# Side-chain replacements in a nanobody against a Thermotoga alkylhydroperoxidase

The starting design is a 115-residue nanobody (VHH) modelled against a largely helical surface of an alkylhydroperoxidase from an unclassified Thermotoga. All structures and outcomes here are computed, and none is measured.

Target sequence: MGDFELWRKTFPEVSGAVMRMRNKSFSDGAIPAKYKVLMALLVSVMEKCKPCAQSYYRKALELGATDEEIKEVFEVAITMGACISETWAREVWKYGRNIENQGESCCK

Starting design: QVQLVESGGGLVQAGGSLRLSCAASGFIYKIILSAWYRQAPGKEREWVAAITSRGGKTKYADSVKGRFTISRDNAKNTVYLQMNSLKPEDTAVYYCYVWSDLDYWGQGTQVTVSA

Numbering is sequential along each chain. The binder's CDR1 lies across target R20, N23, F26, S27, E62 and L63, while CDR2 reaches the target loop at D28. Framework residues Y37 and W47 rest on target E62, and CDR3 spans target R8, M19, R22, F26, V37, R58 and K59. Each variant is built on the best design so far, called the parent. Residues belong to the binder unless marked as the target's.

## Y29→P, I32→M, L33→S and D101→N

Y29 initially lies against target R20 and N23, I32 against target F26 and S27, L33 against target E62 and L63, and D101 against target M19 and R22. Predicted binding by this variant trails that of the parent. No reliable pose emerges, so the loss cannot be traced to one replacement.

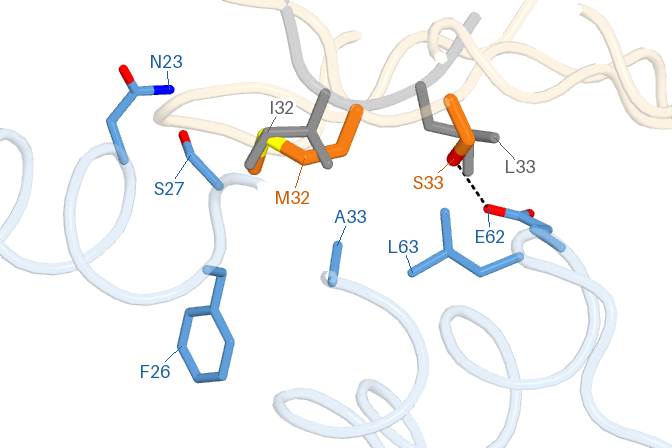
I32→M and L33→S near target F26, S27, E62 and L63, with old side chains gray, new ones orange and target residues blue. Only one of the repeated predictions is pictured each time, with dashes for its possible hydrogen bonds; the text goes by what most predictions agree on, which may be fewer bonds.

## Y29→H and L33→Y

Histidine replaces the tyrosine beside target R20 and N23, and tyrosine replaces the leucine on target E62 and L63. Against the parent, the variant wins on predicted affinity and becomes the new parent.

H29 retains only target N23. Y33 keeps leucine's partners, adds target K59 and hydrogen-bonds to target E62, while W99 gains target Y56. A ring with a hydroxyl suits this mixed greasy and charged patch and probably supplies the gain, although it is not tested alone.

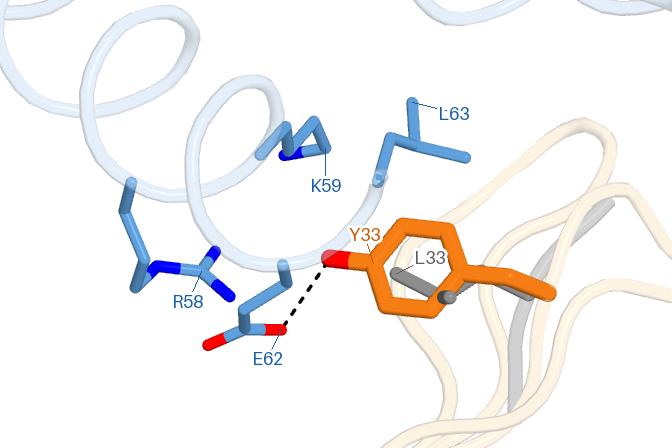
L33→Y with target R58, K59, E62 and L63.

## K30→I, R54→N, Y97→W and D101→Y

K30, R54 and D101 form hydrogen bonds with target N23, the target D28–G29 backbone and target R22, respectively. Y97 only grazes target R58, K59 and E62. The predicted effect on binding is a large reduction. The complex is too uncertain to interpret, though losing three charged side chains together may contribute.

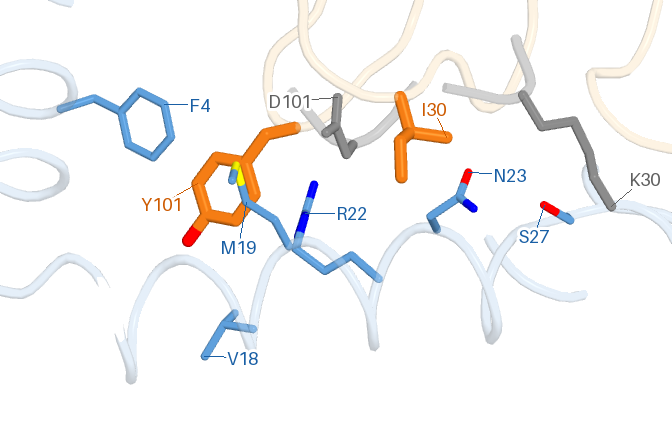
D101→Y and K30→I near target M19, R22, N23 and S27.

## I32→M, T52→A and Y97→H

I32 sits on target F26 and S27, whereas T52 and Y97 make only glancing contacts around target L63 and E62. The binder bearing these replacements is predicted to underperform the parent by a wide margin. It has no dependable placement. Flexible methionine may fit less well than branched isoleucine, but the cause is unresolved.

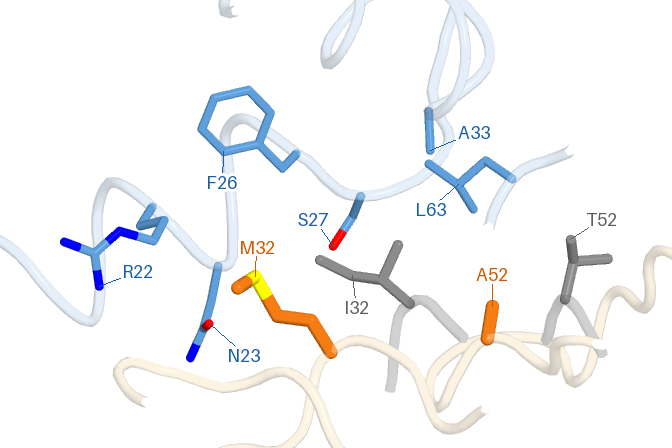
I32→M and T52→A near target F26, S27 and L63.

## Y33→E, A35→N and S100→T

Y33 covers target K59, E62 and L63, A35 brushes target E62, and S100 hydrogen-bonds to target N23. Computed binding falls far below the parent's. The pose is unresolved, but glutamate would remove the ring and put a negative charge beside target E62, a plausible source of repulsion.

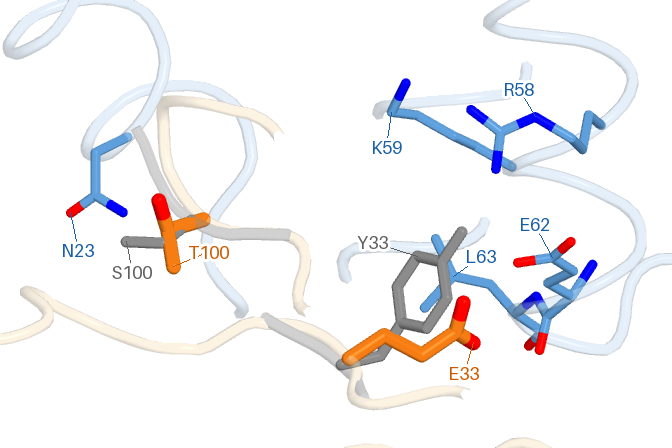
Y33→E and S100→T, laid onto the parent's pose, near target N23, K59 and E62.

## H29→N, K30→L and W99→D

H29 and K30 both contact target N23, and W99 nestles against target F26, V37, Y56 and K59. Against the parent, the variant loses heavily on predicted affinity. No trustworthy arrangement is found. A small, charged aspartate is probably a poor substitute for tryptophan in this mostly hydrophobic site.

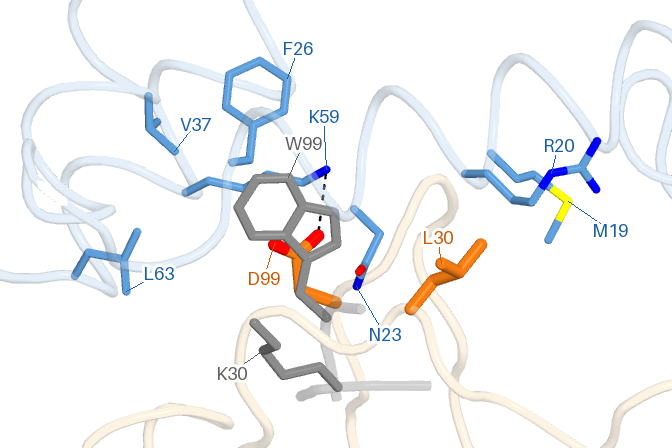
W99→D and K30→L near target N23, F26, V37 and K59.

## K30→R, I32→V, A50→S and R54→L

K30 contacts target N23 and S27, I32 target F26 and S27, A50 target E62, and R54 target D28 and G29. The predicted effect on binding is roughly neutral, so the parent stays.

R30 reproduces lysine's contacts, V32 only skims the surface, and L54 touches target D28 without arginine's hydrogen bonds. S50 and binder K59 gain hydrogen bonds to the backbone of target E62 and A65, respectively, possibly offsetting those losses.

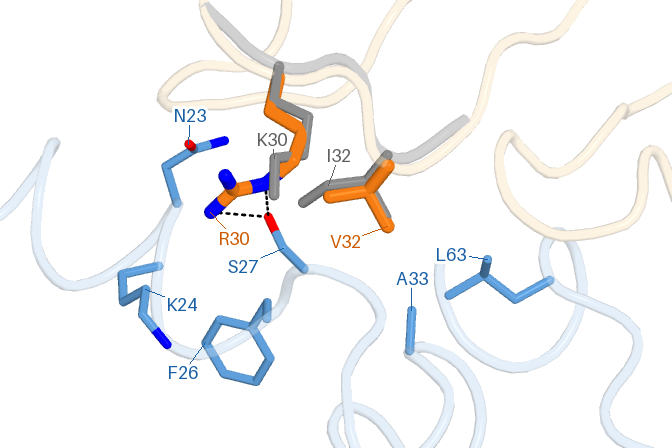
I32→V and K30→R near target N23, F26 and S27.

## K30→R, W99→F and Y104→W

K30 bonds through its backbone to target N23, W99 occupies the site at target F26, and Y104 has no stable partner. The binder bearing these replacements is predicted to outperform the parent, and all three are carried forward.

R30 behaves like lysine, and W104 also lacks a steady contact. F99 keeps target F26 and K59 but loses target V37 and Y56, while S100 loses its hydrogen bond. The smaller ring may seat more easily, but the contacts do not explain the gain.

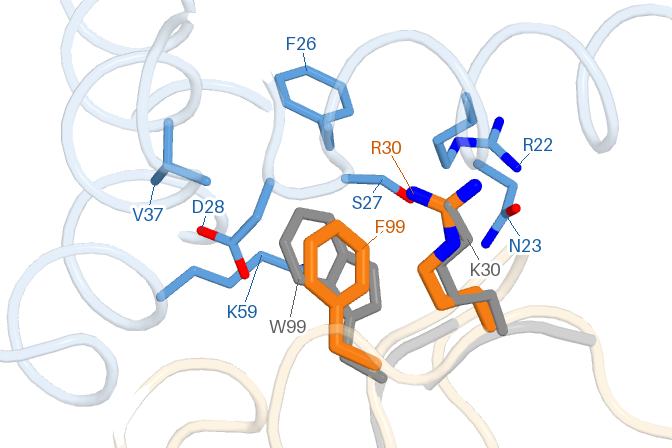
W99→F and K30→R near target N23, F26, V37 and K59.

## R54→D, F99→L, S100→L and D103→Y

R54 and D103 form salt bridges with target D28 and K59, respectively. F99 rests on target F26 and K59, and S100 grazes target N23. Predicted binding trails the parent's by far. The model cannot place this variant reliably. Both salt bridges would disappear, and D54 would face a like charge, which may explain the decline.

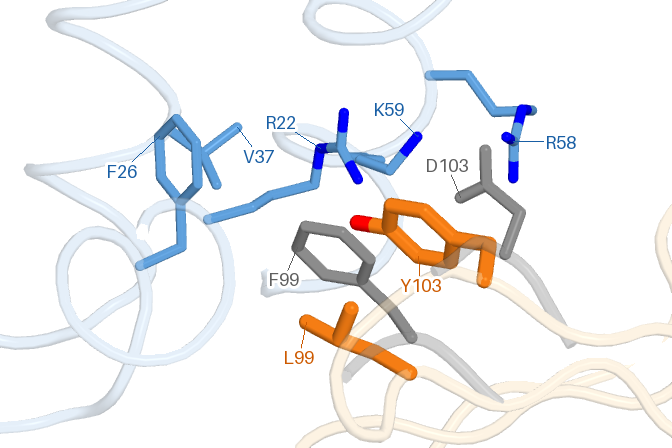
D103→Y and F99→L, laid onto the parent's pose, near target R22, F26 and K59.

## H29→Y, T52→D and L102→H

H29 touches target N23, T52 target L63, and L102 target F4, R8 and M19. The variant about ties with the parent on predicted affinity and is not retained.

Y29 regains target R20, D52 has no steady partner, and H102 keeps only target F4. R54 loses a hydrogen bond, but F99, S100 and D103 add contacts with target R22, N23 and R58, respectively. These shifts may cancel out.

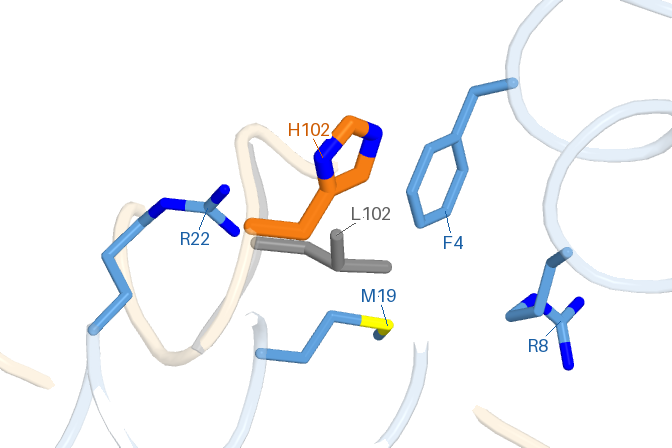
L102→H with target F4, R8, M19 and R22.

## R30→F, I32→V, F99→S and D103→S

R30 contacts target N23 and S27, I32 and F99 share target F26, and D103 pairs with target K59. The computed effect on binding is a steep reduction. The binding mode is uncertain. Because V32 was tolerated earlier, the lost ring at 99 and lost charges at 30 and 103 are likelier causes.

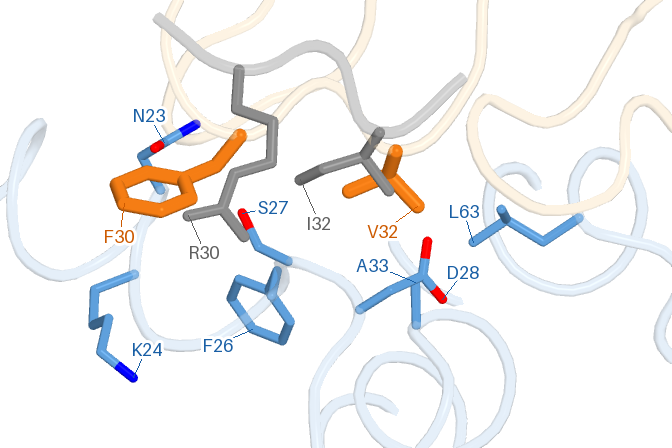
R30→F and I32→V, laid onto the parent's pose, near target N23, F26 and S27.

## Y33→L, R54→K and F99→Y

Y33 hydrogen-bonds to target E62, R54 pairs with target D28, and F99 lies on target F26 and K59. The binder bearing these replacements is expected to bind far more weakly than the parent. No credible pose results. Leucine cannot supply tyrosine's hydrogen bond, and a hydroxyl at 99 may be awkward to bury.

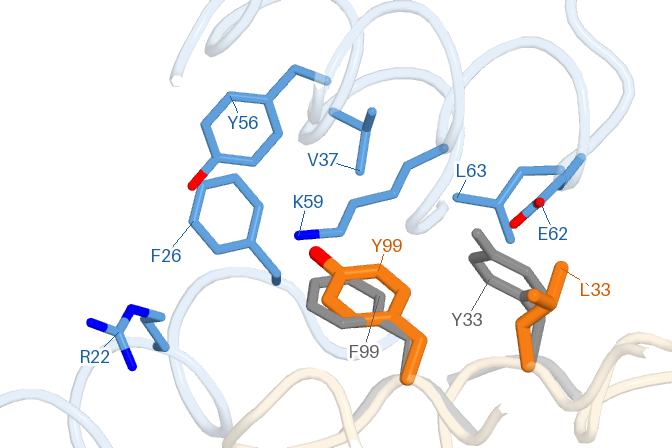
F99→Y and Y33→L near target F26, V37, K59 and E62.

## D101→Y and L102→G

D101 touches target M19 and bonds through its backbone to target R22, while L102 covers target F4, R8 and M19. Predicted binding is far weaker than the parent's. With the pose undetermined, one inference is that glycine gives up packing and loosens CDR3, while tyrosine crowds the neighbouring position.

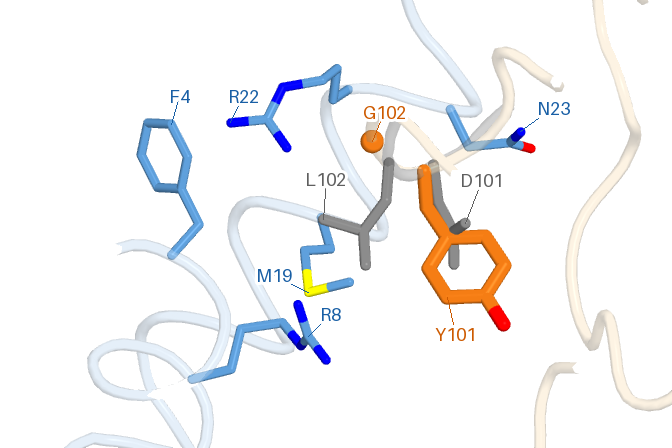
D101→Y and L102→G near target F4, R8, M19 and R22.

## Y33→L and L102→R

Leucine replaces the tyrosine on target K59, E62 and L63, and arginine replaces the leucine on target F4, R8 and M19. Against the parent, the variant loses on predicted affinity.

L33 gives up target K59 and the hydrogen bond to target E62. R102 forms a salt bridge with target E5 but approaches the positive target R8, so repulsion may cancel that benefit.

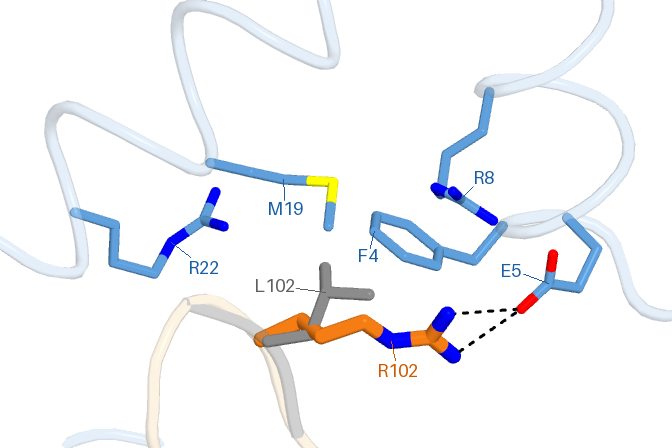
L102→R with target F4, E5, R8 and M19.

## Y33→G and D101→T

Glycine replaces the ring over target K59, E62 and L63, and threonine replaces the aspartate beside target M19 and R22. The predicted effect on binding is a large reduction. The placement is unreliable, but removing the side chain at 33 probably leaves its patch uncovered.

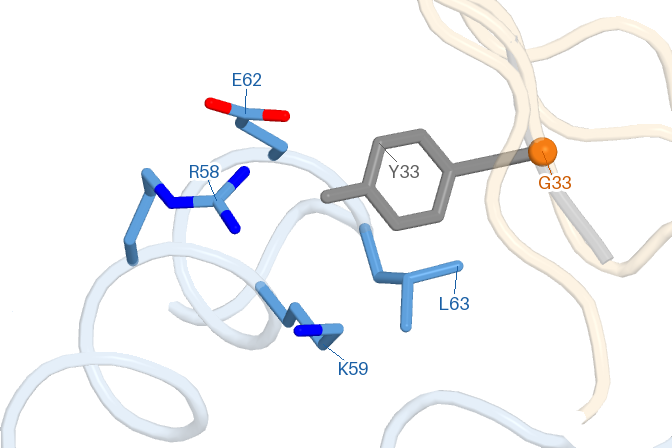
Y33→G, laid onto the parent's pose, near target K59, E62 and L63.

## R30→E, Y33→L and R54→K

R30 contacts target N23 and S27, Y33 bonds to target E62, and R54 engages target D28 and G29. The binder bearing these replacements is predicted to fall well short of the parent.

E30 keeps only its backbone bond, L33 loses target K59 and its hydrogen bond, and K54 merely touches target D28. D101 also loses its bond to target R22. Added packing by Y37 and F99 apparently cannot compensate.

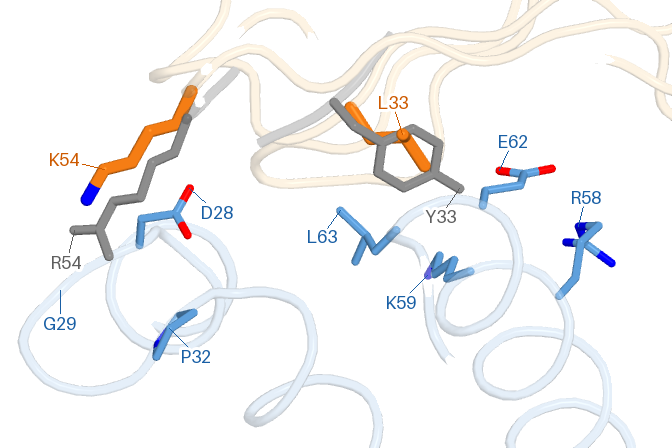
Y33→L and R54→K near target D28, G29, K59 and E62.

## T52→P, R54→G, K59→Q and Y97→F

T52 rests on target L63, R54 pairs with target D28, binder K59 bonds to the backbone of target L61, and Y97 grazes target R58, K59 and E62. Predicted binding surpasses that of the parent, and this variant takes its place.

P52 stays on target L63, G54 makes a backbone hydrogen bond to target D28, Q59 touches target G64, and F97 remains marginal. Y37 loses its bond to target R58. The contacts offer no clear explanation, though proline and glycine may favor a better-fitting CDR2 turn.

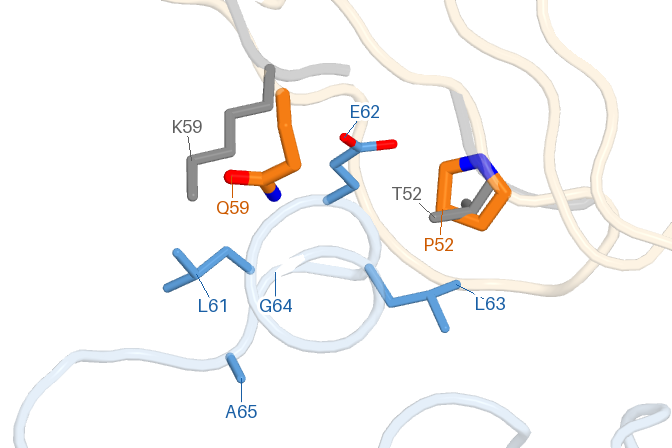
K59→Q and T52→P near target L61, L63 and G64.

## Y33→L, S100→F, D101→N and L102→N

Y33 bonds to target E62, S100 grazes target N23, D101 contacts target M19 and R22, and L102 covers target F4, R8 and M19. Against the parent, the variant loses substantially on predicted affinity.

F100 gains a backbone bond to target N23, and N101 preserves aspartate's contacts. However, L33 again lacks tyrosine's extra interactions and N102 hardly reaches the target. These two losses probably dominate.

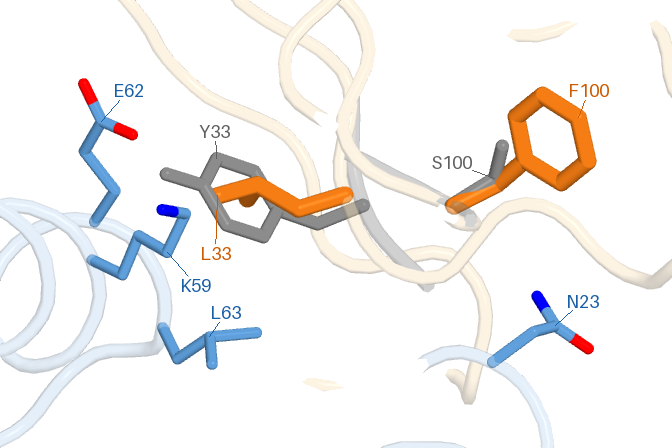
Y33→L and S100→F near target N23, K59, E62 and L63.

## Y33→F, S100→T and D103→E

Y33 hydrogen-bonds to target E62, S100 brushes target N23, and D103 forms salt bridges with target R22 and K59. The predicted effect on binding is a large reduction, and no convincing pose is obtained. Although each replacement is conservative, the missing hydroxyl, added branch or longer acid could each upset a close fit.

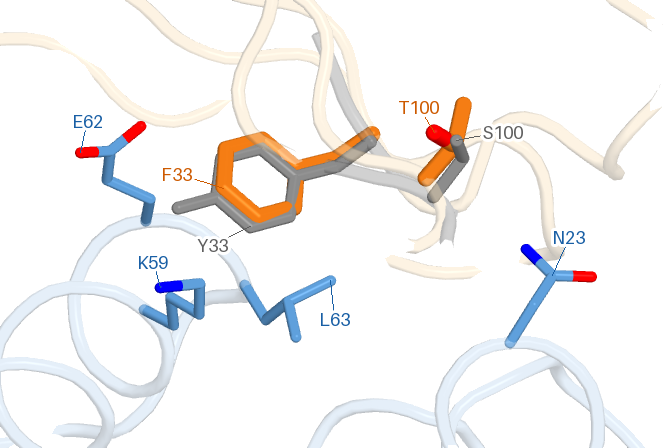
Y33→F and S100→T near target N23, K59, E62 and L63.

## The best design and what the target favors

The best design combines Y29→H, K30→R, L33→Y, T52→P, R54→G, K59→Q, Y97→F, W99→F and Y104→W. Its predicted binding is far better than the starting design's, and its interface is modelled with moderate confidence.

Final design: QVQLVESGGGLVQAGGSLRLSCAASGFIHRIIYSAWYRQAPGKEREWVAAIPSGGGKTQYADSVKGRFTISRDNAKNTVYLQMNSLKPEDTAVYYCFVFSDLDWWGQGTQVTVSA

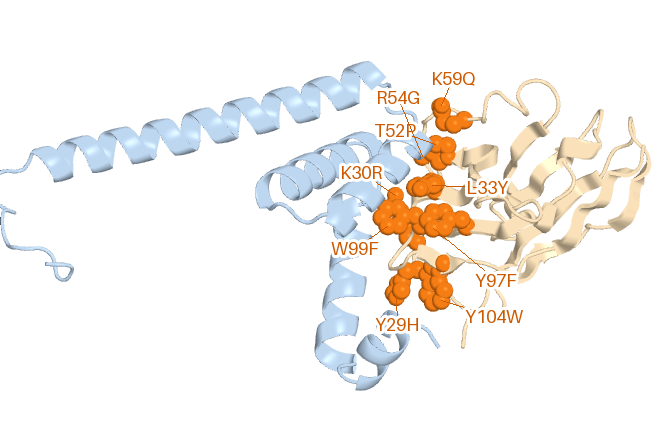
The whole final complex, with the target pale blue, the binder pale orange and side chains that differ from the start as orange spheres.

Because replacements always come in groups, preferences at single positions are inferences. The clearest is for tyrosine at 33, which covers target K59 and L63 and hydrogen-bonds to target E62, itself surrounded by binder Y37, W47 and A50. The predictions also favor phenylalanine at 99 and a branched hydrophobic residue at 32 on target F26.

In CDR3, they favor leucine at 102 on target F4, R8 and M19, with histidine tolerated in one combination. Aspartates at 101 and 103 suit the basic surroundings, with D103 pairing with target R22 and K59. Arginine or lysine suits position 30, and a compact proline–glycine combination at 52 and 54 can do without the salt bridge to target D28.

The predictions argue against replacing Y33, D101 or D103, enlarging S100, putting a nonaromatic residue or tyrosine at 99, and using glycine, asparagine or arginine at 102. Every variant containing one of these replacements is predicted to bind more weakly than its parent.